Side-chain changes in a nanobody designed against RecX

The starting design was a 121-residue nanobody (VHH), modelled with all three CDRs against the helical C-terminal part of the regulatory protein RecX from Bacteroidota.

Target sequence: MILQKPFPGKEIALQKLQRYCAFQERCHQEVRQKLYELSVYGDLQEEIVAELISENFLNEERFARTYARGKFRTRSWGRIRIQQELKQRKVSEYCIRKGMEEIEEEEYLKALQKIIAKKQAELAGEEEFAARQKTAQYAMRKGFESELIWAILRE

Starting nanobody: QVQLVESGGALVQPGGSLRLSCAASGFTVSFALMRWYRQAPGKEREWVAGINLVGGITKYEDSVKGRFTISRDDARNTVYLQMNSLKPEDTAVYYCAKLVVSPPGTVFRYWGQGTQVTVSS

Here is the predicted structure of the unmutated complex.
Amino acid sequence: MILQKPFPGKEIALQKLQRYCAFQERCHQEVRQKLYELSVYGDLQEEIVAELISENFLNEERFARTYARGKFRTRSWGRIRIQQELKQRKVSEYCIRKGMEEIEEEEYLKALQKIIAKKQAELAGEEEFAARQKTAQYAMRKGFESELIWAILRE
Amino acid sequence: QVQLVESGGALVQPGGSLRLSCAASGFTVSFALMRWYRQAPGKEREWVAGINLVGGITKYEDSVKGRFTISRDDARNTVYLQMNSLKPEDTAVYYCAKLVVSPPGTVFRYWGQGTQVTVSS
Repeated sequence: MILQKPFPGKEIALQKLQRYCAFQERCHQEVRQKLYELSVYGDLQEEIVAELISENFLNEERFARTYARGKFRTRSWGRIRIQQELKQRKVSEYCIRKGMEEIEEEEYLKALQKIIAKKQAELAGEEEFAARQKTAQYAMRKGFESELIWAILRE
Repeated sequence: QVQLVESGGALVQPGGSLRLSCAASGFTVSFALMRWYRQAPGKEREWVAGINLVGGITKYEDSVKGRFTISRDDARNTVYLQMNSLKPEDTAVYYCAKLVVSPPGTVFRYWGQGTQVTVSS
């Protein structure tokens, strides 16, 4: 259930959204949800979104880049999971591709190998075959590519 | 532009030794997944050895363990395969490869031209 506040007027709603975007990079979905919570709908919602874009408070490519870099660095998410999460937020395919540019291939391979090594060490007391399968499943849940994971594990 | 050039293949007698080199350009070997493969006449190309990024961990196909050693020289951007106690069944074209991931997650291998190793019985 989404709680809604009384409509505060256009100027106050715009100021609130400017602060909301300034605090943290936002996608369109988040901005529209915040406006809905302020009882802003229809043409007025579109006007405020357009104003936020024109004033550079809202930028979908910037959001995608910040999101991808942040989730990779702080949560060690792989590309598949990051792309899925951006798609769920209705980020355009173009902006998703731009966001993925923030993840350098060398950093990506290094991070994946560290994840695999750490997980294998945690499972050192288990049967080798079972430990490799659990390691692969863990890395896939983090969003890393299955074929790449197995190339590292088997070769 | 990725390029891999293998060298060092020769004709040797059983029990002999060879060192293969894989000179790389267009990328840094120490931050790539580097592998050696071989292809014997009439057979499919098979994995022989690999070196990983973290810790320089090496892995070997069972038939070459204890005889072959993969290593790399970061200053020369080169990967090596030291082959000792060579057997006739080691006769093959040896290929160096860099593993690359393409969307949606398929692993491709950039191959060199290969270098022929022949072990006469």

All structures and outcomes here were computed, not measured. Numbering runs sequentially along each chain and follows no antibody scheme.

The nanobody's Arg35, Tyr37, Trp47, Lys59 and Arg109 surrounded the target's last residue, Glu155. In CDR1, Phe31 lay against target Glu106, and Leu33 against target Leu109 and Ile152. CDR2 rested on the target helix around Gln113, while CDR3 reached target Glu145, Glu147 and Leu148. Each mutant was made from, and compared with, the best design so far, here called the template.

Leu53Phe, in CDR2, was predicted to impair binding. The leucine had rested on target Leu109, Lys110 and Gln113, with a backbone hydrogen bond to Gln113. The mutant could not be placed reliably, so poor accommodation of the ring in this template was only a guess at the cause.

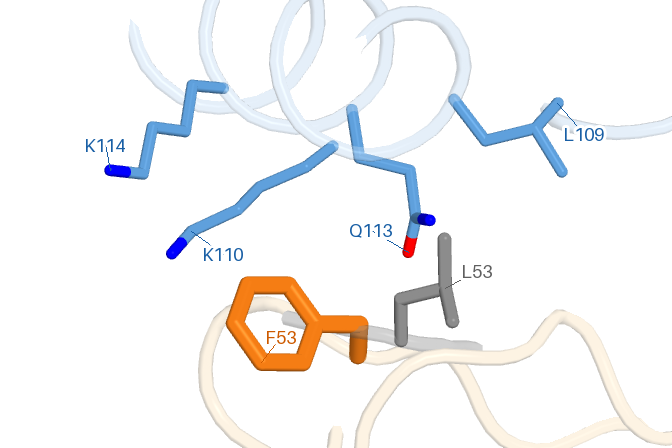
Leu53Phe beside target Leu109, Lys110, Gln113 and Lys114, with the old side chain in gray, the new one in orange and target residues in blue. These views use one predicted model apiece and draw its polar contacts as dashes; the text counts only contacts that most of the models share.

Val100Ser, in CDR3, was predicted to improve binding. Valine had made no steady target contact, whereas serine hydrogen-bonded to target Glu105. That glutamate also gained a salt bridge from nanobody Lys98 and a backbone hydrogen bond from Val101, and nanobody Leu99 settled on target Leu148. Although a contact with target Glu145 and a hydrogen bond to Glu147 were lost, the small polar residue seemed to seat the loop better. This mutant became the template.

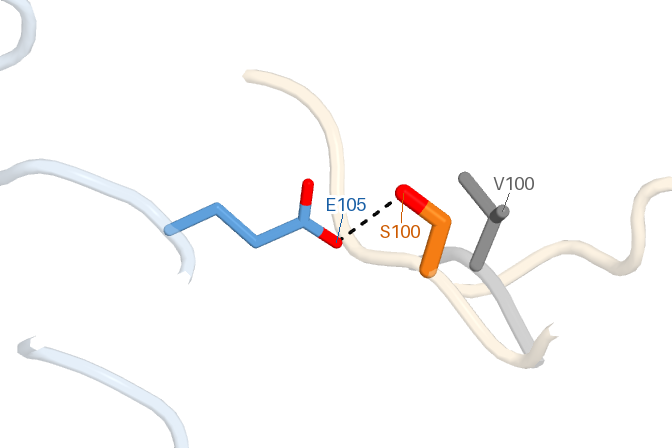
Val100Ser beside target Glu105.

Ser100Lys impaired predicted binding. A lysine near a glutamate might suggest a salt bridge, but it only grazed target Glu105, and the serine's hydrogen bond was gone. Nanobody Val107 regained its backbone bond to target Glu147, while Leu99 left target Leu148 and Pro104 lost its backbone bond to target Gln83. The longer side chain probably displaced the loop.

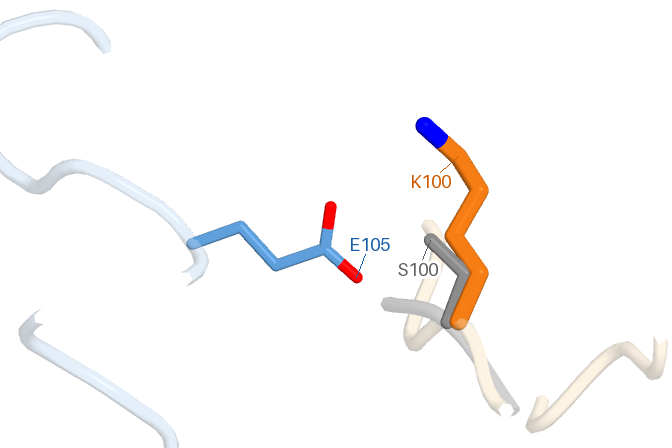
Ser100Lys beside target Glu105.

Lys59Tyr, in CDR2, was predicted to impair binding severely. The lysine had hydrogen-bonded to the backbone of target Ile152 and Leu153 and lain against Glu155. No dependable pose emerged for the mutant, but a rigid, neutral ring was plausibly a poor substitute for a flexible amine near backbone carbonyls and an acidic chain end.

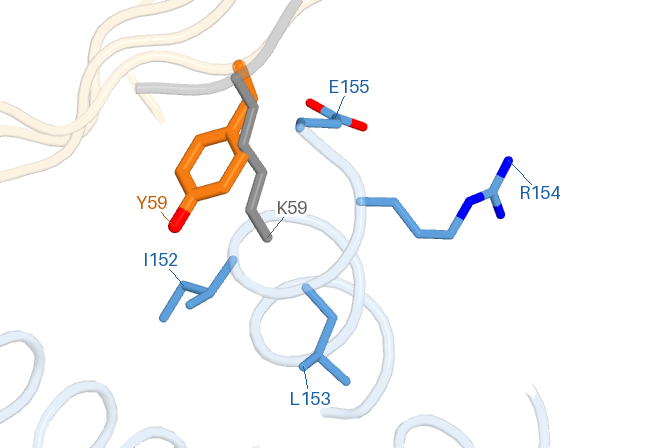
Lys59Tyr with target Ile152, Leu153, Arg154 and Glu155.

For Asn52Thr+Val101Phe, the prediction was impaired binding. In CDR2, threonine kept little of the asparagine's contact with target Gln113. In CDR3, phenylalanine reached target Arg79, Glu105, Tyr108 and Leu109, but gave up the valine's backbone bond to Glu105 and its packing on Leu148. Contacts made by nanobody Leu53, Leu99 and Pro104 also disappeared. The ring's new packing apparently did not cover these losses, though neither mutation was tested alone.

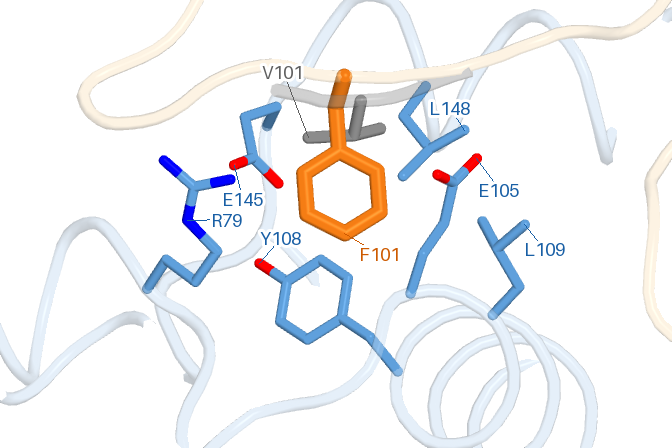
Val101Phe among target Arg79, Glu105, Tyr108, Leu109 and Leu148.

Arg35Phe+Leu99Arg, in CDR1 and CDR3, greatly impaired modelled binding. Arg35 had formed a salt bridge with target Glu155 and hydrogen bonds to the backbone of Ala151 and Glu155, while Leu99 had covered target Leu148. The mutant had no trustworthy pose. Removing a paired charge and putting a charge against a hydrophobic residue could each have been responsible.

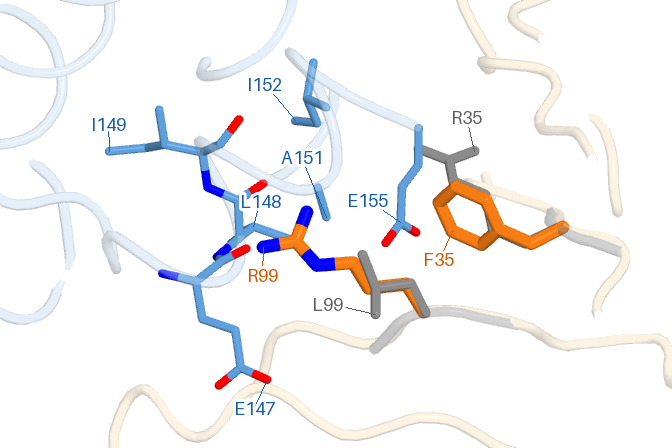
Arg35Phe+Leu99Arg laid onto the template's pose, near target Leu148, Ala151, Ile152 and Glu155.

Ser100Gly+Pro103Ile, both in CDR3, left predicted binding about unchanged. The hydrogen bonds from nanobody positions 100 and 101 to target Glu105 were lost, along with some packing by nanobody Leu53 and Leu99. Isoleucine lay on target Arg97 and Met100, whereas proline had touched Arg79. Either glycine was tolerated because it is small, or the new packing offset its cost. The template was kept.

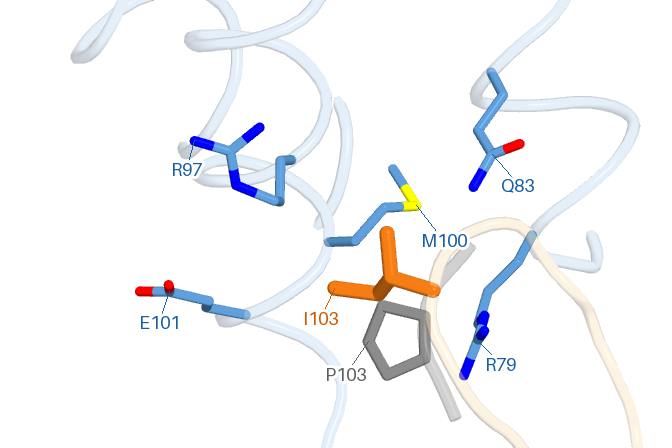
Pro103Ile with target Arg79, Gln83, Arg97 and Met100.

Lys59Arg made little difference to predicted binding. Arginine kept the hydrogen bond to the backbone of target Ile152 and lay along Leu153, Arg154 and Glu155, but came close to the like charge of target Arg132. Nanobody Val101 also picked up target Arg79. Set beside the tyrosine result, this suggested that position 59 suited a long, positive hydrogen-bond donor. Lysine stayed in the template.

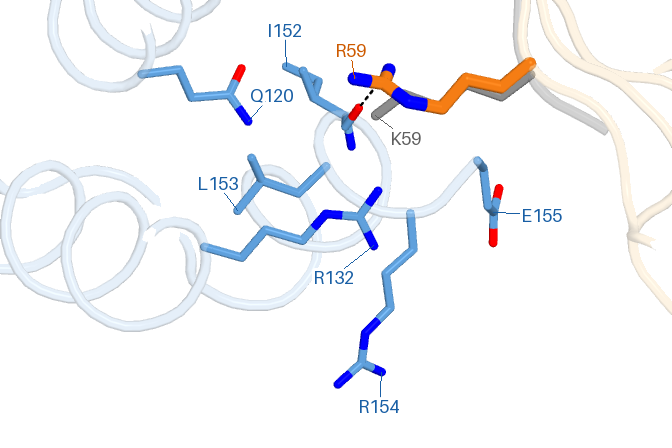
Lys59Arg with target Arg132, Ile152, Leu153, Arg154 and Glu155.

With Gly50Leu, in CDR2, predicted binding was heavily impaired. The glycine had only brushed target Glu155, and the mutant could not be positioned with confidence, so the contacts did not explain the result. There may have been no room for a bulky side chain so near the residues holding the target's chain end.

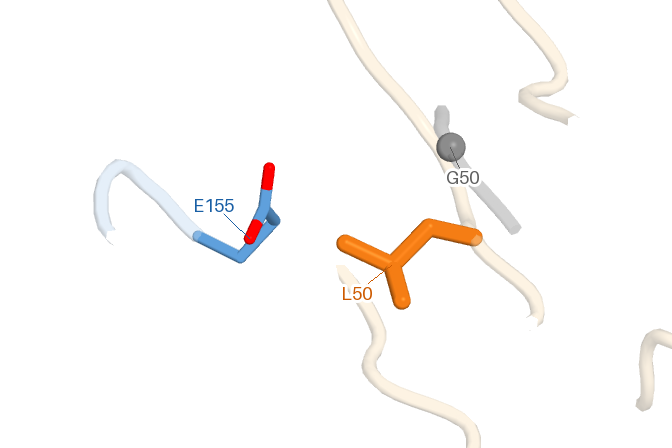
Gly50Leu beside target Glu155.

Ser100Lys+Pro104Tyr was predicted to impair binding. Lysine again failed to replace the hydrogen bond to target Glu105, and nanobody Leu99 again left target Leu148. Further along CDR3, tyrosine found no steady partner, whereas proline had made a backbone bond to target Gln83. The pattern resembled Ser100Lys alone, with no sign of rescue by the tyrosine.

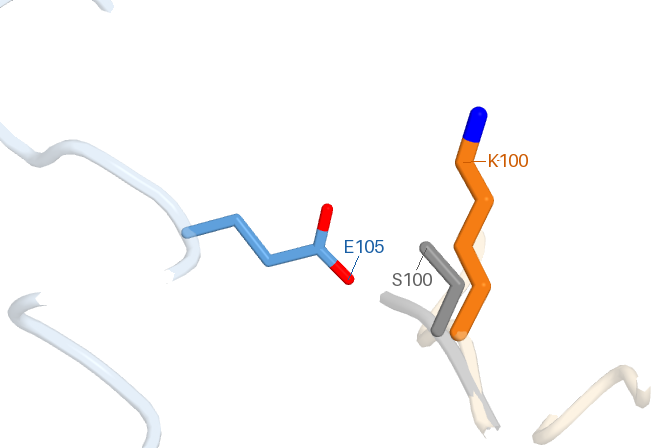
The Ser100Lys mutation of this pair beside target Glu105.

Ser100Arg caused a large impairment in predicted binding. Arginine hardly met target Glu105, and the serine's hydrogen bond was lost together with the contacts of nanobody Leu99 and Pro104 with target Leu148 and Gln83. As with lysine, a complementary charge seemed of little use on a side chain too long for the site.

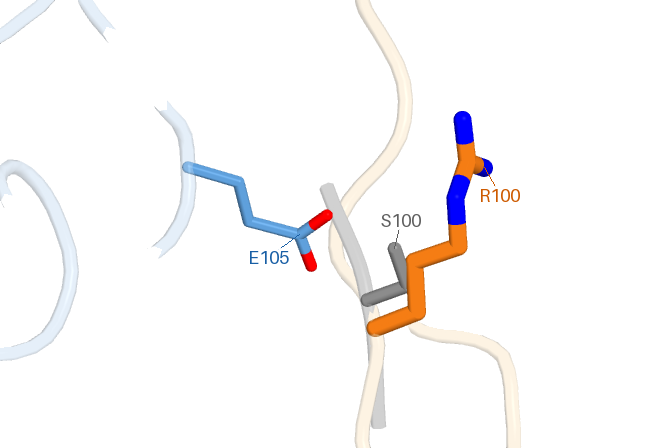
Ser100Arg beside target Glu105.

Phe31Gly, in CDR1, was predicted to improve binding. The ring had lain on target Glu106, and glycine only skimmed Glu106 and Leu109. Elsewhere, however, nanobody Val54 gained contact with target Lys110, and Val101 with target Glu145. A large hydrophobic ring is a poor partner for a carboxylate, and removing it may have let the other loops settle. This became the template, with Ser100 retained.

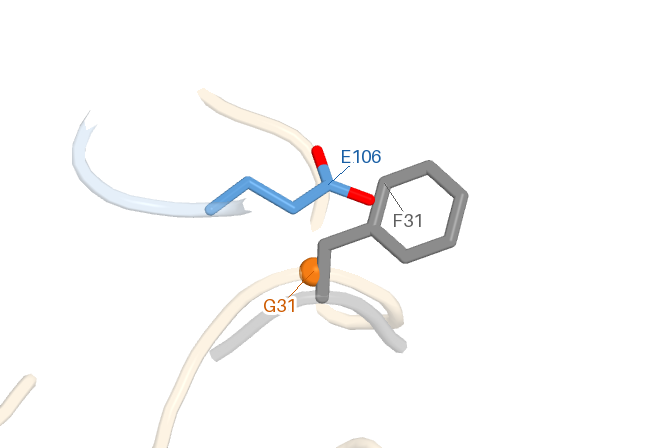
Phe31Gly beside target Glu106.

Gly31Ala+Leu53Phe improved predicted binding, and both mutations were carried forward. Alanine restored packing on target Glu106, while phenylalanine kept the leucine's contacts with target Leu109, Lys110 and Gln113, including the backbone bond. Nanobody Leu99 added target Ala151 and Pro103 gained a backbone bond to target Arg79, although Val101 left target Glu145. Leu53Phe had been unfavorable in the starting design, so its effect appeared to depend on context. Perhaps the ring fitted only once Phe31 was gone, but position 100 had also changed, and neither mutation in this pair could be credited separately.

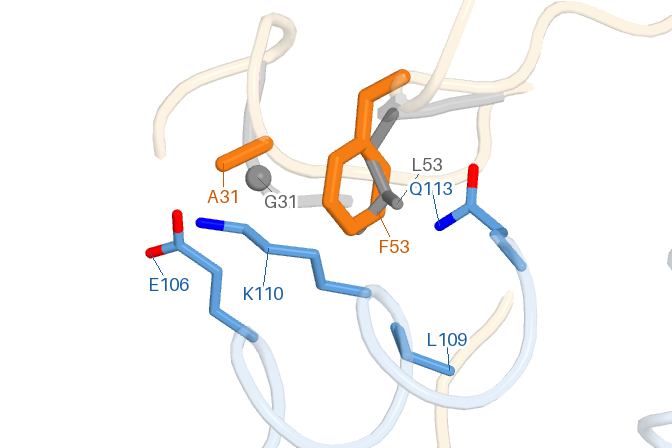
Gly31Ala+Leu53Phe with target Glu106, Leu109, Lys110 and Gln113.

Arg35Met was predicted to impair binding sharply. Methionine still touched target Glu155 but made neither the salt bridge nor the hydrogen bonds to the target backbone. Nanobody Leu33, Phe53 and Val54 also lost interactions with the target helix running from Leu109 to Gln113. This single mutation suggested that the arginine's charged group helped position the wider interface.

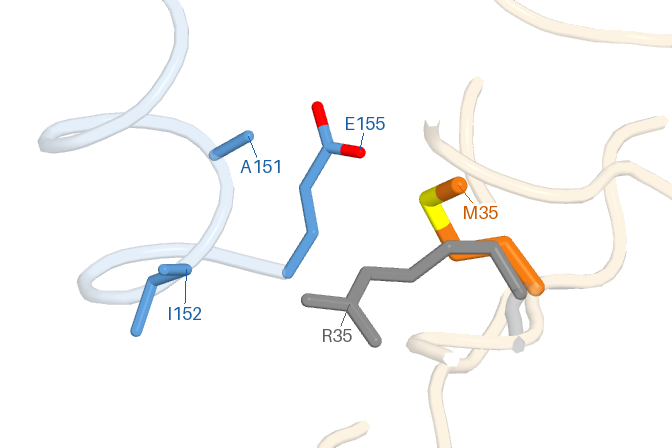
Arg35Met with target Ala151, Ile152 and Glu155.

Phe53Asn strongly impaired computed binding. Asparagine hydrogen-bonded to target Gln113 but lost the ring's packing on Leu109, Lys110 and Gln113, and nanobody Val54 lost its backbone bond to that glutamine. A leucine and the aliphatic stems of lysine and glutamine can form a fairly greasy surface, which probably needed hydrophobic cover more than a polar partner.

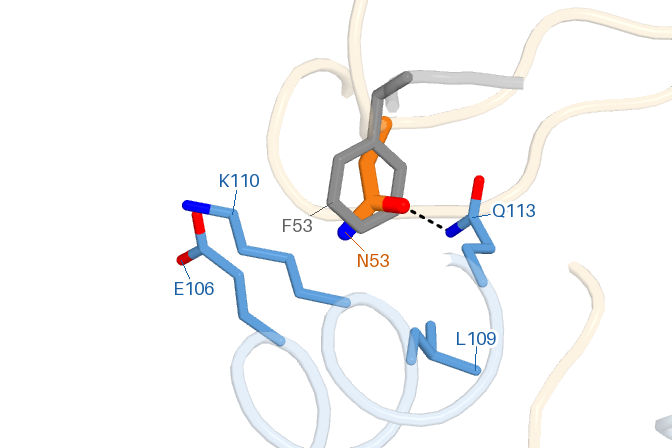
Phe53Asn with target Glu106, Leu109, Lys110 and Gln113.

Ser100Trp was predicted to impair binding by a wide margin. Tryptophan made only glancing contact with target Glu105, in place of the serine's hydrogen bond. Nanobody Leu99 came off target Leu148 and Ala151, and Val101 off target Tyr108. Bulk here appeared to disturb CDR3 whether or not it carried a charge.

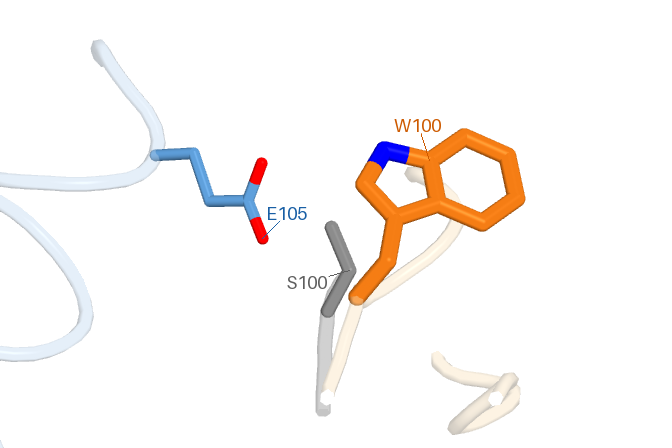
Ser100Trp beside target Glu105.

The best design overall was the template produced by Gly31Ala+Leu53Phe, which differed from the start by Phe31Ala+Leu53Phe+Val100Ser. Its predicted binding was far better than the starting design's, and its interface was modelled with confidence.

Final nanobody: QVQLVESGGALVQPGGSLRLSCAASGFTVSAALMRWYRQAPGKEREWVAGINFVGGITKYEDSVKGRFTISRDDARNTVYLQMNSLKPEDTAVYYCAKLSVSPPGTVFRYWGQGTQVTVSS

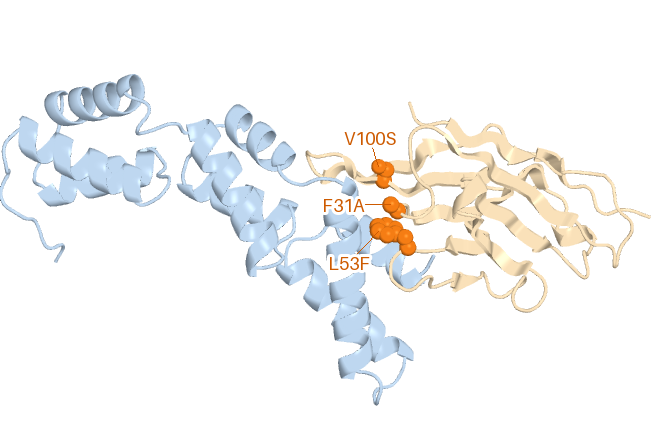
The whole final complex, with RecX in pale blue, the nanobody in pale orange and the side chains that differ from the start as orange spheres.

The predictions favored a binder that held target Glu155 in a positive, hydrogen-bonding pocket. That meant arginine at nanobody position 35, lysine or arginine at 59, and glycine rather than leucine at 50, supported by the unmutated Tyr37, Trp47 and Arg109. Against the target helix from Glu106 to Gln113, they favored a small residue at nanobody position 31 and a hydrophobic one at 53, with alanine and phenylalanine the best pairing tried. In CDR3 they favored serine at 100, which joined Lys98 and the Val101 backbone in engaging target Glu105, while nanobody Leu99, Val101 and Val107 covered target Leu148. They argued against a neutral residue at nanobody position 35, tyrosine at 59, a small polar residue at 53, and long or bulky side chains at 100, even those with a complementary charge.